The target is a DNA methyltransferase from Bacillota, or possibly one domain of it. The site comprises a stretch of helices and loops toward its C-terminal end, together with neighbouring residues from earlier in the chain.

Target sequence: MRSIVSYKERGNFGNNKYRGNATGKLLIDLHKVYKFSEISDYMSGSFTTRDVGKELNIKTHCYDLNNGFDLIEDDIKERNKFIYWHPPYWDIIKYSGFMYGNKPLKNDLSHIKDYKEFIRALNYCLSKQYASLKLGGRMAILMADVKKNKKLYSMLLDMNKLGTIEQIVIKEQLNCFSNNKQYSNENFIRIAHEYCLILRKDEPYLLSYMITKRGYMDLRNSLKITWKDL

Starting design, a helical minibinder of 87 residues: MTIEELLEKMKNKELTDEESKLLAKMIYEEFMKESGSNFDFKEFTKDIYKLVKREVEDGDISKEEFKKNSYKLIKYMMKVVKENKKQ

Predicted starting complex, target first:
């Protein structure tokens, strides 16, 4: 595996979603490198991690807010060696009107209006998952940048980095670039990639947290979030 | 001594009770200064205890001096909460 990956998909359709899904191919490649025997995913959404785990014949712990697991409020019970985390991306325009017929769930990160509040919630979720790692355990975090009003909002640049940064894998988006929407402004550089940040826990949590960074617990009681209207 | 120096010392050498008390007080003051009056340092201390216990059970914390220092620090962190909880 190299630090830049491109997955040519035949489409996002049919009976083999995780094989045709670039995220599924990324997980398979990460497994070839790190050879983890189990994987946890606390915002699993589309069940890609579960489906990949079934193909690889590895144990999975897949949770989602829609399946009763609230990463902000609930405790992580696993002692993890490998976590895959694909959090929602911050996109103010995209979330309006999508939940027709459904009420927003408490602590749904996709409903956070303010970018700085979104990053604080993201950092809290990062810290909780990182704390669940055994020594030598890893997180693979898939993130993207968002442009809004000619400004770049970079989750990679703005999110806390806990532990050792082992790698940043650039995942090219060959078919996630919407061709159905015309950008009238030709004087800007279009986003064509995602980042996969690999973090490794090289020290016990007490030392890592107290020496270098503030812990997730000190943010929980001060976490303030302005939610989008539906 | 700084928080970082005391944390580094506790990995390999036993801290005195005075050093552990000092470290607990310094951590409390840093967190309360940055987190404001709404931060529940008592609940934080309980969560740290659970994490340390889990890491001891997993063998991630194995040196006896480090185990002793970790539990002693947590003890003094809880005492600092009691001494400063006058609200």

All structures and outcomes here are computed rather than measured. Each variant is compared with the working design, the best one so far.

Claim: the E55M variant and the starting design bind the target about equally. True or false?

Prediction: False; the variant is expected to bind far worse. Binder Glu55, in helix 3, forms a salt bridge with target Lys201, rests against Pro204 and Tyr205, and hydrogen-bonds to the Tyr205 backbone. Methionine is uncharged and a poor hydrogen-bond acceptor, which may explain why the variant cannot be placed reliably.

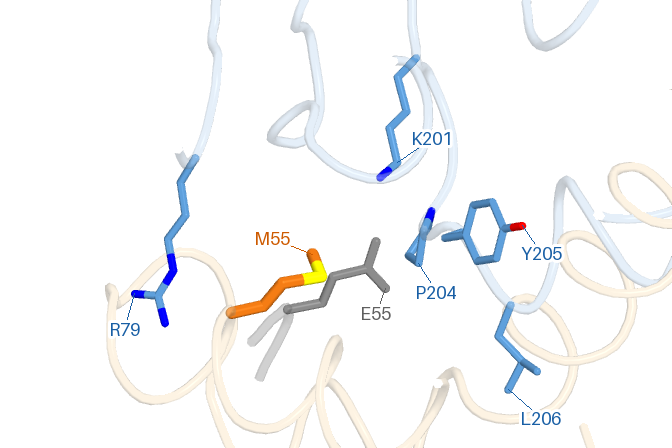
E55M laid onto the earlier pose, with the old side chain gray, the new one orange, and target Lys201, Pro204 and Tyr205 blue. Only one of the repeated predictions is pictured each time, with dashes for its possible hydrogen bonds; the text goes by what most predictions agree on, which may be fewer bonds.

Can you tell whether S35G damages the interface?

Prediction: It likely benefits binding, and S35G enters the working design. Neither serine nor glycine at this helix 2 position makes a lasting contact with the target, so the contacts do not explain the gain.

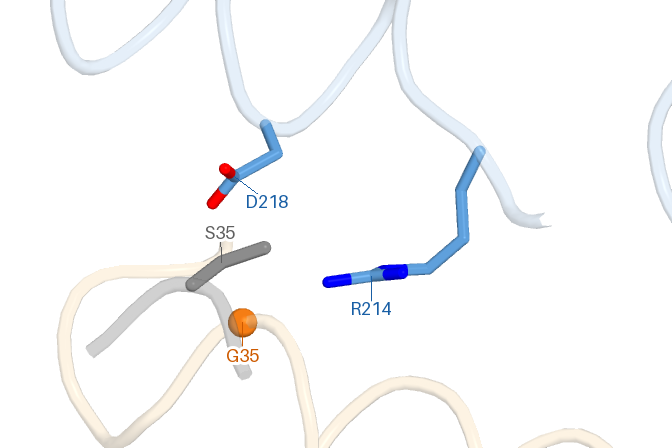
S35G with target Arg214 and Asp218.

Is the effect of I27M on affinity enhancing, neutral or detrimental?

Prediction: About neutral as modelled, and the working design keeps Ile27. Both side chains reach from helix 2 to target Met210, suggesting that either hydrophobic shape serves. The variant adds contacts from binder Glu34 to target Met217 and from binder Glu57 to target Arg79, without net benefit.

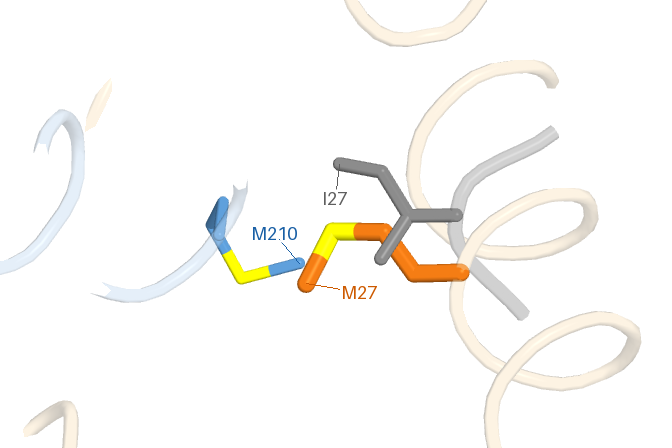
I27M with target Met210.

With F66L, is binding to the target tightened or loosened?

Prediction: Greatly loosened, as computed, so binder Phe66 stays. Its ring, on helix 4, lies against target Pro204 and Leu207, whereas leucine finds no steady partner. The binder shifts, gaining polar contacts elsewhere, but its Leu7 and Lys11 leave target Leu207 and its Ile27 leaves target Met210. The ring's reach probably helps seat the binder.

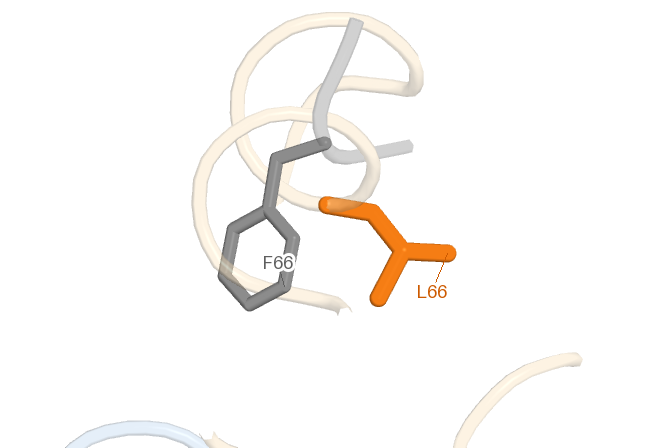
F66L, with the old binder laid onto the new pose.

Is the E55T variant expected to keep, gain or lose binding?

Prediction: Likely to lose a great deal, and it is set aside. No dependable pose emerges. Threonine can hydrogen-bond, but it is neutral and probably too short to replace binder Glu55's links to target Lys201 and the Tyr205 backbone.

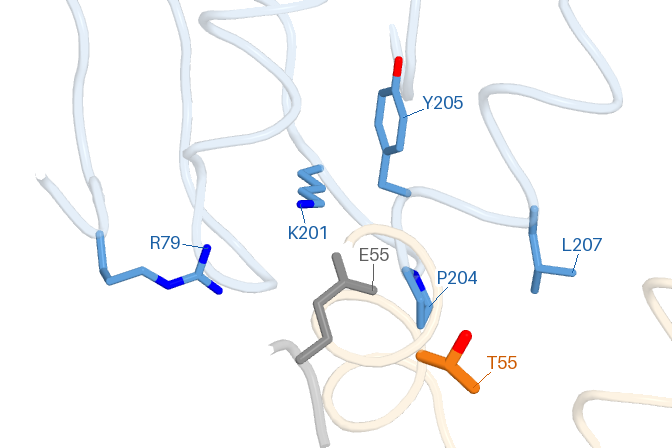
E55T laid onto the earlier pose, with target Lys201, Pro204 and Tyr205.

Hypothetically, would E34Y make this binder worse or better?

Prediction: Worse, so binder Glu34 remains. This helix 2 residue forms a salt bridge with target Arg214, while tyrosine leans on target Met217 instead. Binder Phe31 also moves from target Tyr209 to Tyr216. The new packing apparently does not repay what is given up.

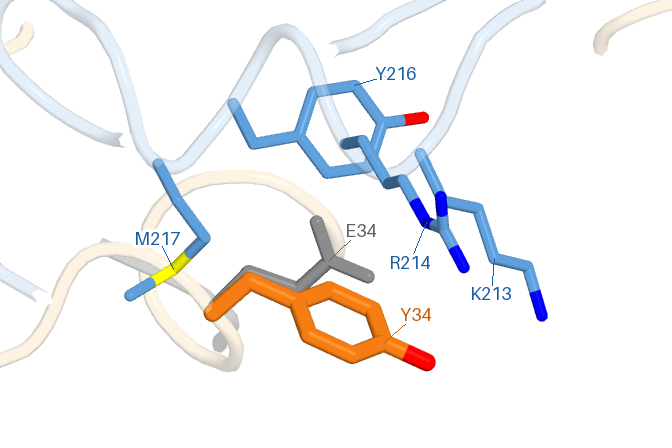
E34Y with target Arg214, Tyr216 and Met217.

Claim: the L7K variant and the working design bind about equally. True or false?

Prediction: False; the variant is modelled to bind worse and is dropped. Binder Leu7, in helix 1, touches target Leu207 and Met210. Lysine keeps Leu207 and hydrogen-bonds to its backbone, but loses Met210. Although some contacts form elsewhere, binder Phe66 parts from target Pro204 and Leu207. A charge seems ill suited to this hydrophobic patch.

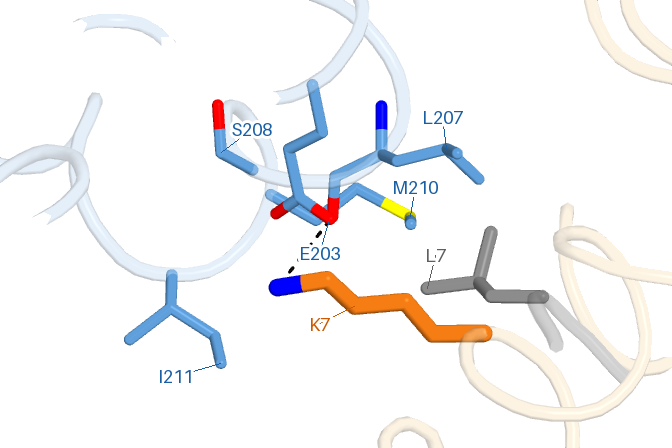
L7K with target Leu207 and Met210.

Would you say that E55H damages the interface?

Prediction: Yes, binding likely suffers severely, and binder Glu55 is retained. The variant has no trustworthy placement on the target. Histidine is polar but cannot supply glutamate's negative charge for target Lys201, and its ring may fit poorly beside the Tyr205 backbone.

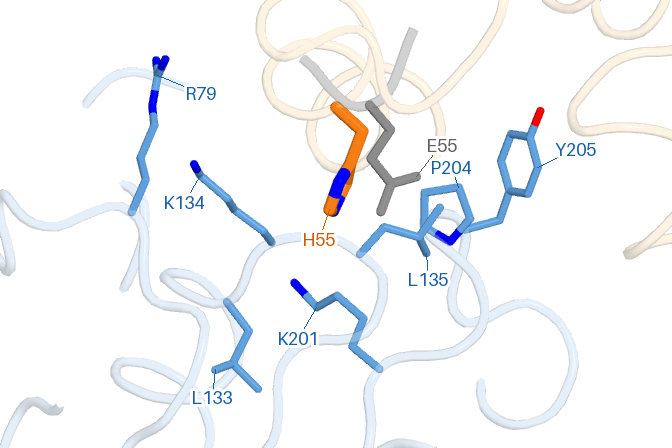
E55H with target Lys201, Pro204 and Tyr205.

How would you classify the effect of L51N on affinity: enhancing, neutral or detrimental?

Prediction: Strongly enhancing as computed, and L51N joins S35G in the working design. Binder Leu51, in helix 3, contacts target Ala131 and Tyr205; asparagine keeps only Tyr205. Binder Asp47 now hydrogen-bonds to that tyrosine, while binder Ile48 and Phe31 gain target Leu206 and Tyr216 respectively. A compact polar residue may let the helix settle better around Tyr205, outweighing the loss of binder Glu34's salt bridge with target Arg214.

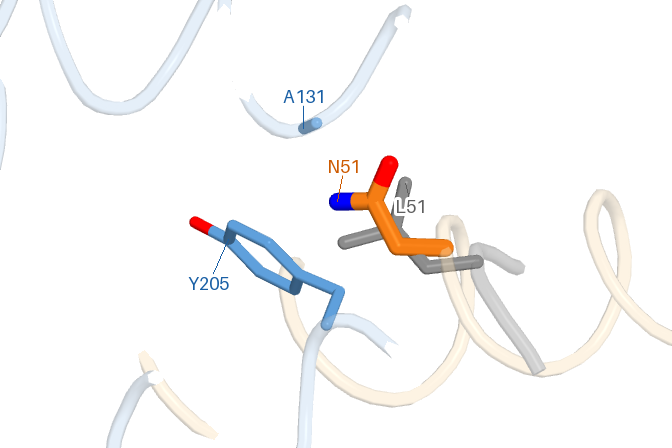
L51N with target Ala131 and Tyr205.

Does E30D tighten or loosen binding?

Prediction: It is expected to loosen it sharply and is not kept. Binder Glu30, in helix 2, has no stable target contact, whereas aspartate hydrogen-bonds to target Tyr209 and pairs with Lys213. However, the pose moves, and binder Leu7 and Ile27 both lose target Met210. The new contacts seem to come at the expense of more valuable hydrophobic packing.

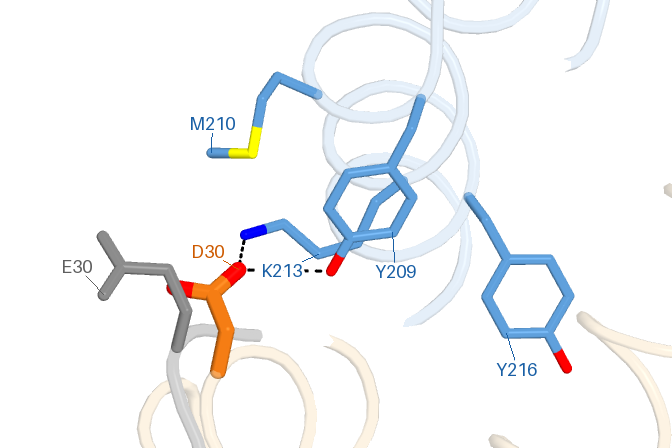
E30D with target Tyr209, Met210 and Lys213.

Should we expect the F66Y variant to keep, gain or lose binding?

Prediction: Likely to lose some, so phenylalanine stays. Tyrosine preserves the contact with target Pro204 but not Leu207, and binder Phe39 comes away from target Met217 and Leu219. The added hydroxyl may be awkward to accommodate against this nonpolar surface.

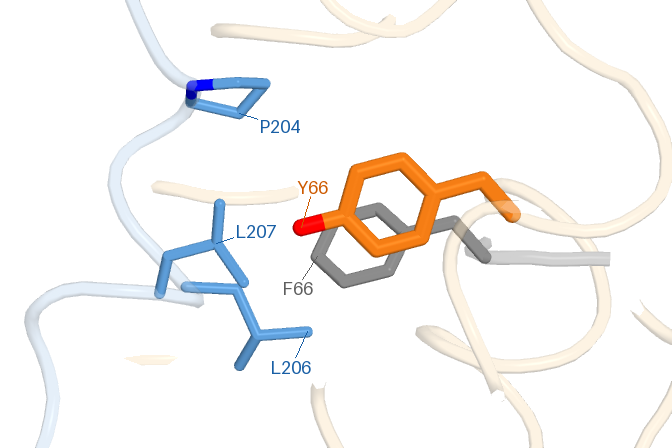
F66Y with target Pro204, Leu206 and Leu207.

Would N51Y, hypothetically, make binding worse or better?

Prediction: Worse as modelled, and binder Asn51 remains. Tyrosine touches target Ala131 as well as Tyr205, as leucine did. The hydrogen bond from binder Asp47 to Tyr205 disappears, and binder Phe31 and Glu34 lose target Tyr216. Both bulkier residues thus lack the Asp47 bond, suggesting that they hinder the arrangement asparagine allows.

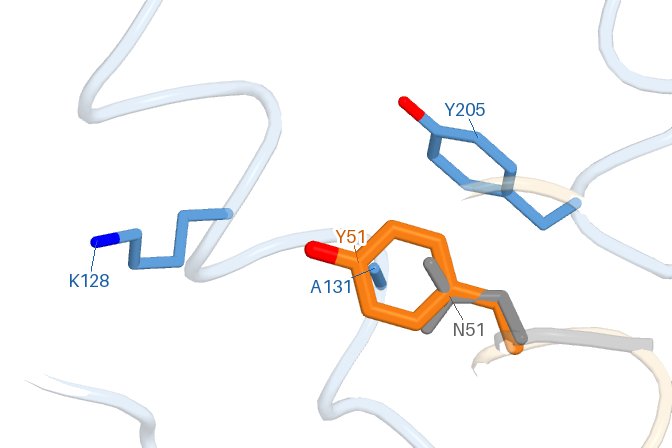
N51Y with target Lys128, Ala131 and Tyr205.

Claim: E43L leaves binding about equal to that of the working design. True or false?

Prediction: False; computed binding is far worse, and the mutation is discarded. Binder Glu43, in helix 3, only grazes target Leu219 and Asn221. Leucine makes no steady contact, the binder repositions, and its Phe39 loses target Met217 and Leu219. Glutamate's faint contacts do not account for so large an effect.

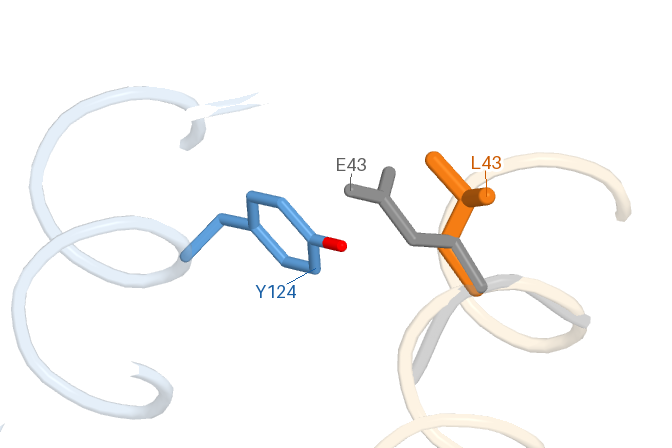
E43L with target Tyr124, the old binder laid onto the new pose.

Could you tell me whether E55M damages the interface with S35G and L51N in place?

Prediction: Yes, binding likely suffers badly, so binder Glu55 stays. Once again, no reliable pose is found. The improvements elsewhere apparently cannot replace glutamate's bonds to target Lys201 and the Tyr205 backbone.

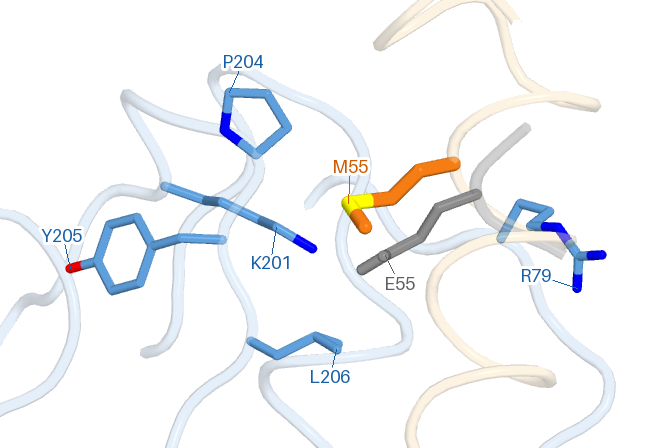
E55M laid onto the earlier pose, with target Lys201, Pro204 and Tyr205.

Would you class K11A as enhancing, neutral or detrimental to affinity?

Prediction: Detrimental as computed, and binder Lys11 is kept. From helix 1, it lies along target Leu207 and forms a salt bridge with Glu203. Alanine still touches Leu207 but cannot pair with the acid, a plausible reason for the decline. Binder Asp60 also loses its salt bridge with target Arg79.

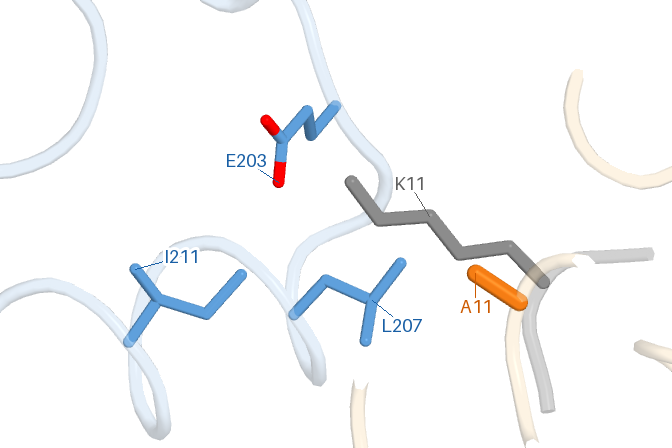
K11A with target Glu203 and Leu207.

With E4Q, is binding tightened or loosened?

Prediction: Seemingly neither as modelled, and the working design is unchanged. Binder Glu4, in helix 1, forms a salt bridge with target Lys213, whereas glutamine merely brushes Met210 and Ile211. Binder Glu43 gains packing against target Leu219. Either the salt bridge contributes little or the new contact offsets its loss.

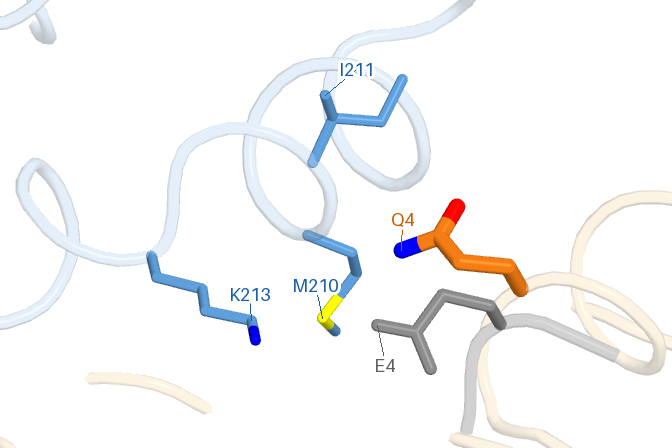
E4Q with target Met210, Ile211 and Lys213.

The best design overall carries S35G and L51N. It is predicted to bind far better than the start, with a confidently modelled interface.

Final sequence: MTIEELLEKMKNKELTDEESKLLAKMIYEEFMKEGGSNFDFKEFTKDIYKNVKREVEDGDISKEEFKKNSYKLIKYMMKVVKENKKQ

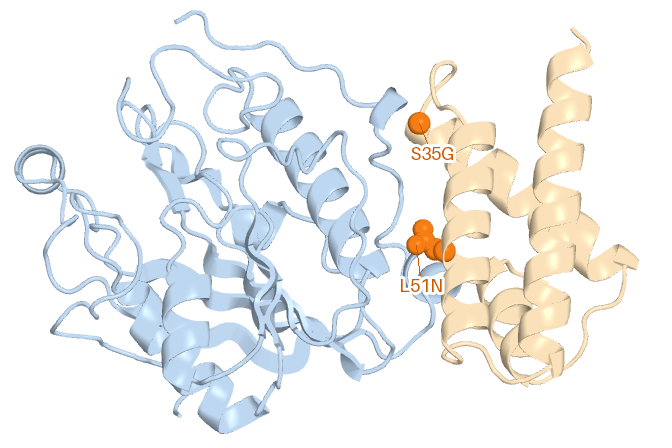
The final complex, with the target pale blue, the binder pale orange and the side chains that differ from the start as orange spheres.

Against this target, the predictions favor glutamate at binder position 55, linking target Lys201 to the Tyr205 backbone; methionine, threonine and histidine all fare far worse. Nearby, they favor compact, polar asparagine at position 51 over leucine or tyrosine, with binder Asp47 hydrogen-bonding to target Tyr205.

They also favor nonpolar cover for target Pro204, Leu207 and Met210. That means phenylalanine rather than leucine or tyrosine at binder position 66, leucine rather than lysine at 7, and isoleucine or methionine at 27. Binder Phe39 and Phe44 extend the packing to target Met217 and Leu219, though neither is tested by mutation.

Among the binder's other charged residues, Lys11 opposite target Glu203 is preferred to alanine, while Glu4 tolerates glutamine. Glycine at 35 and glutamate at 43 are favored for reasons their own contacts leave unclear. The predictions argue against tyrosine at 34 and aspartate at 30, and more generally against gaining new contacts at the cost of shifting the binder off its hydrophobic footing.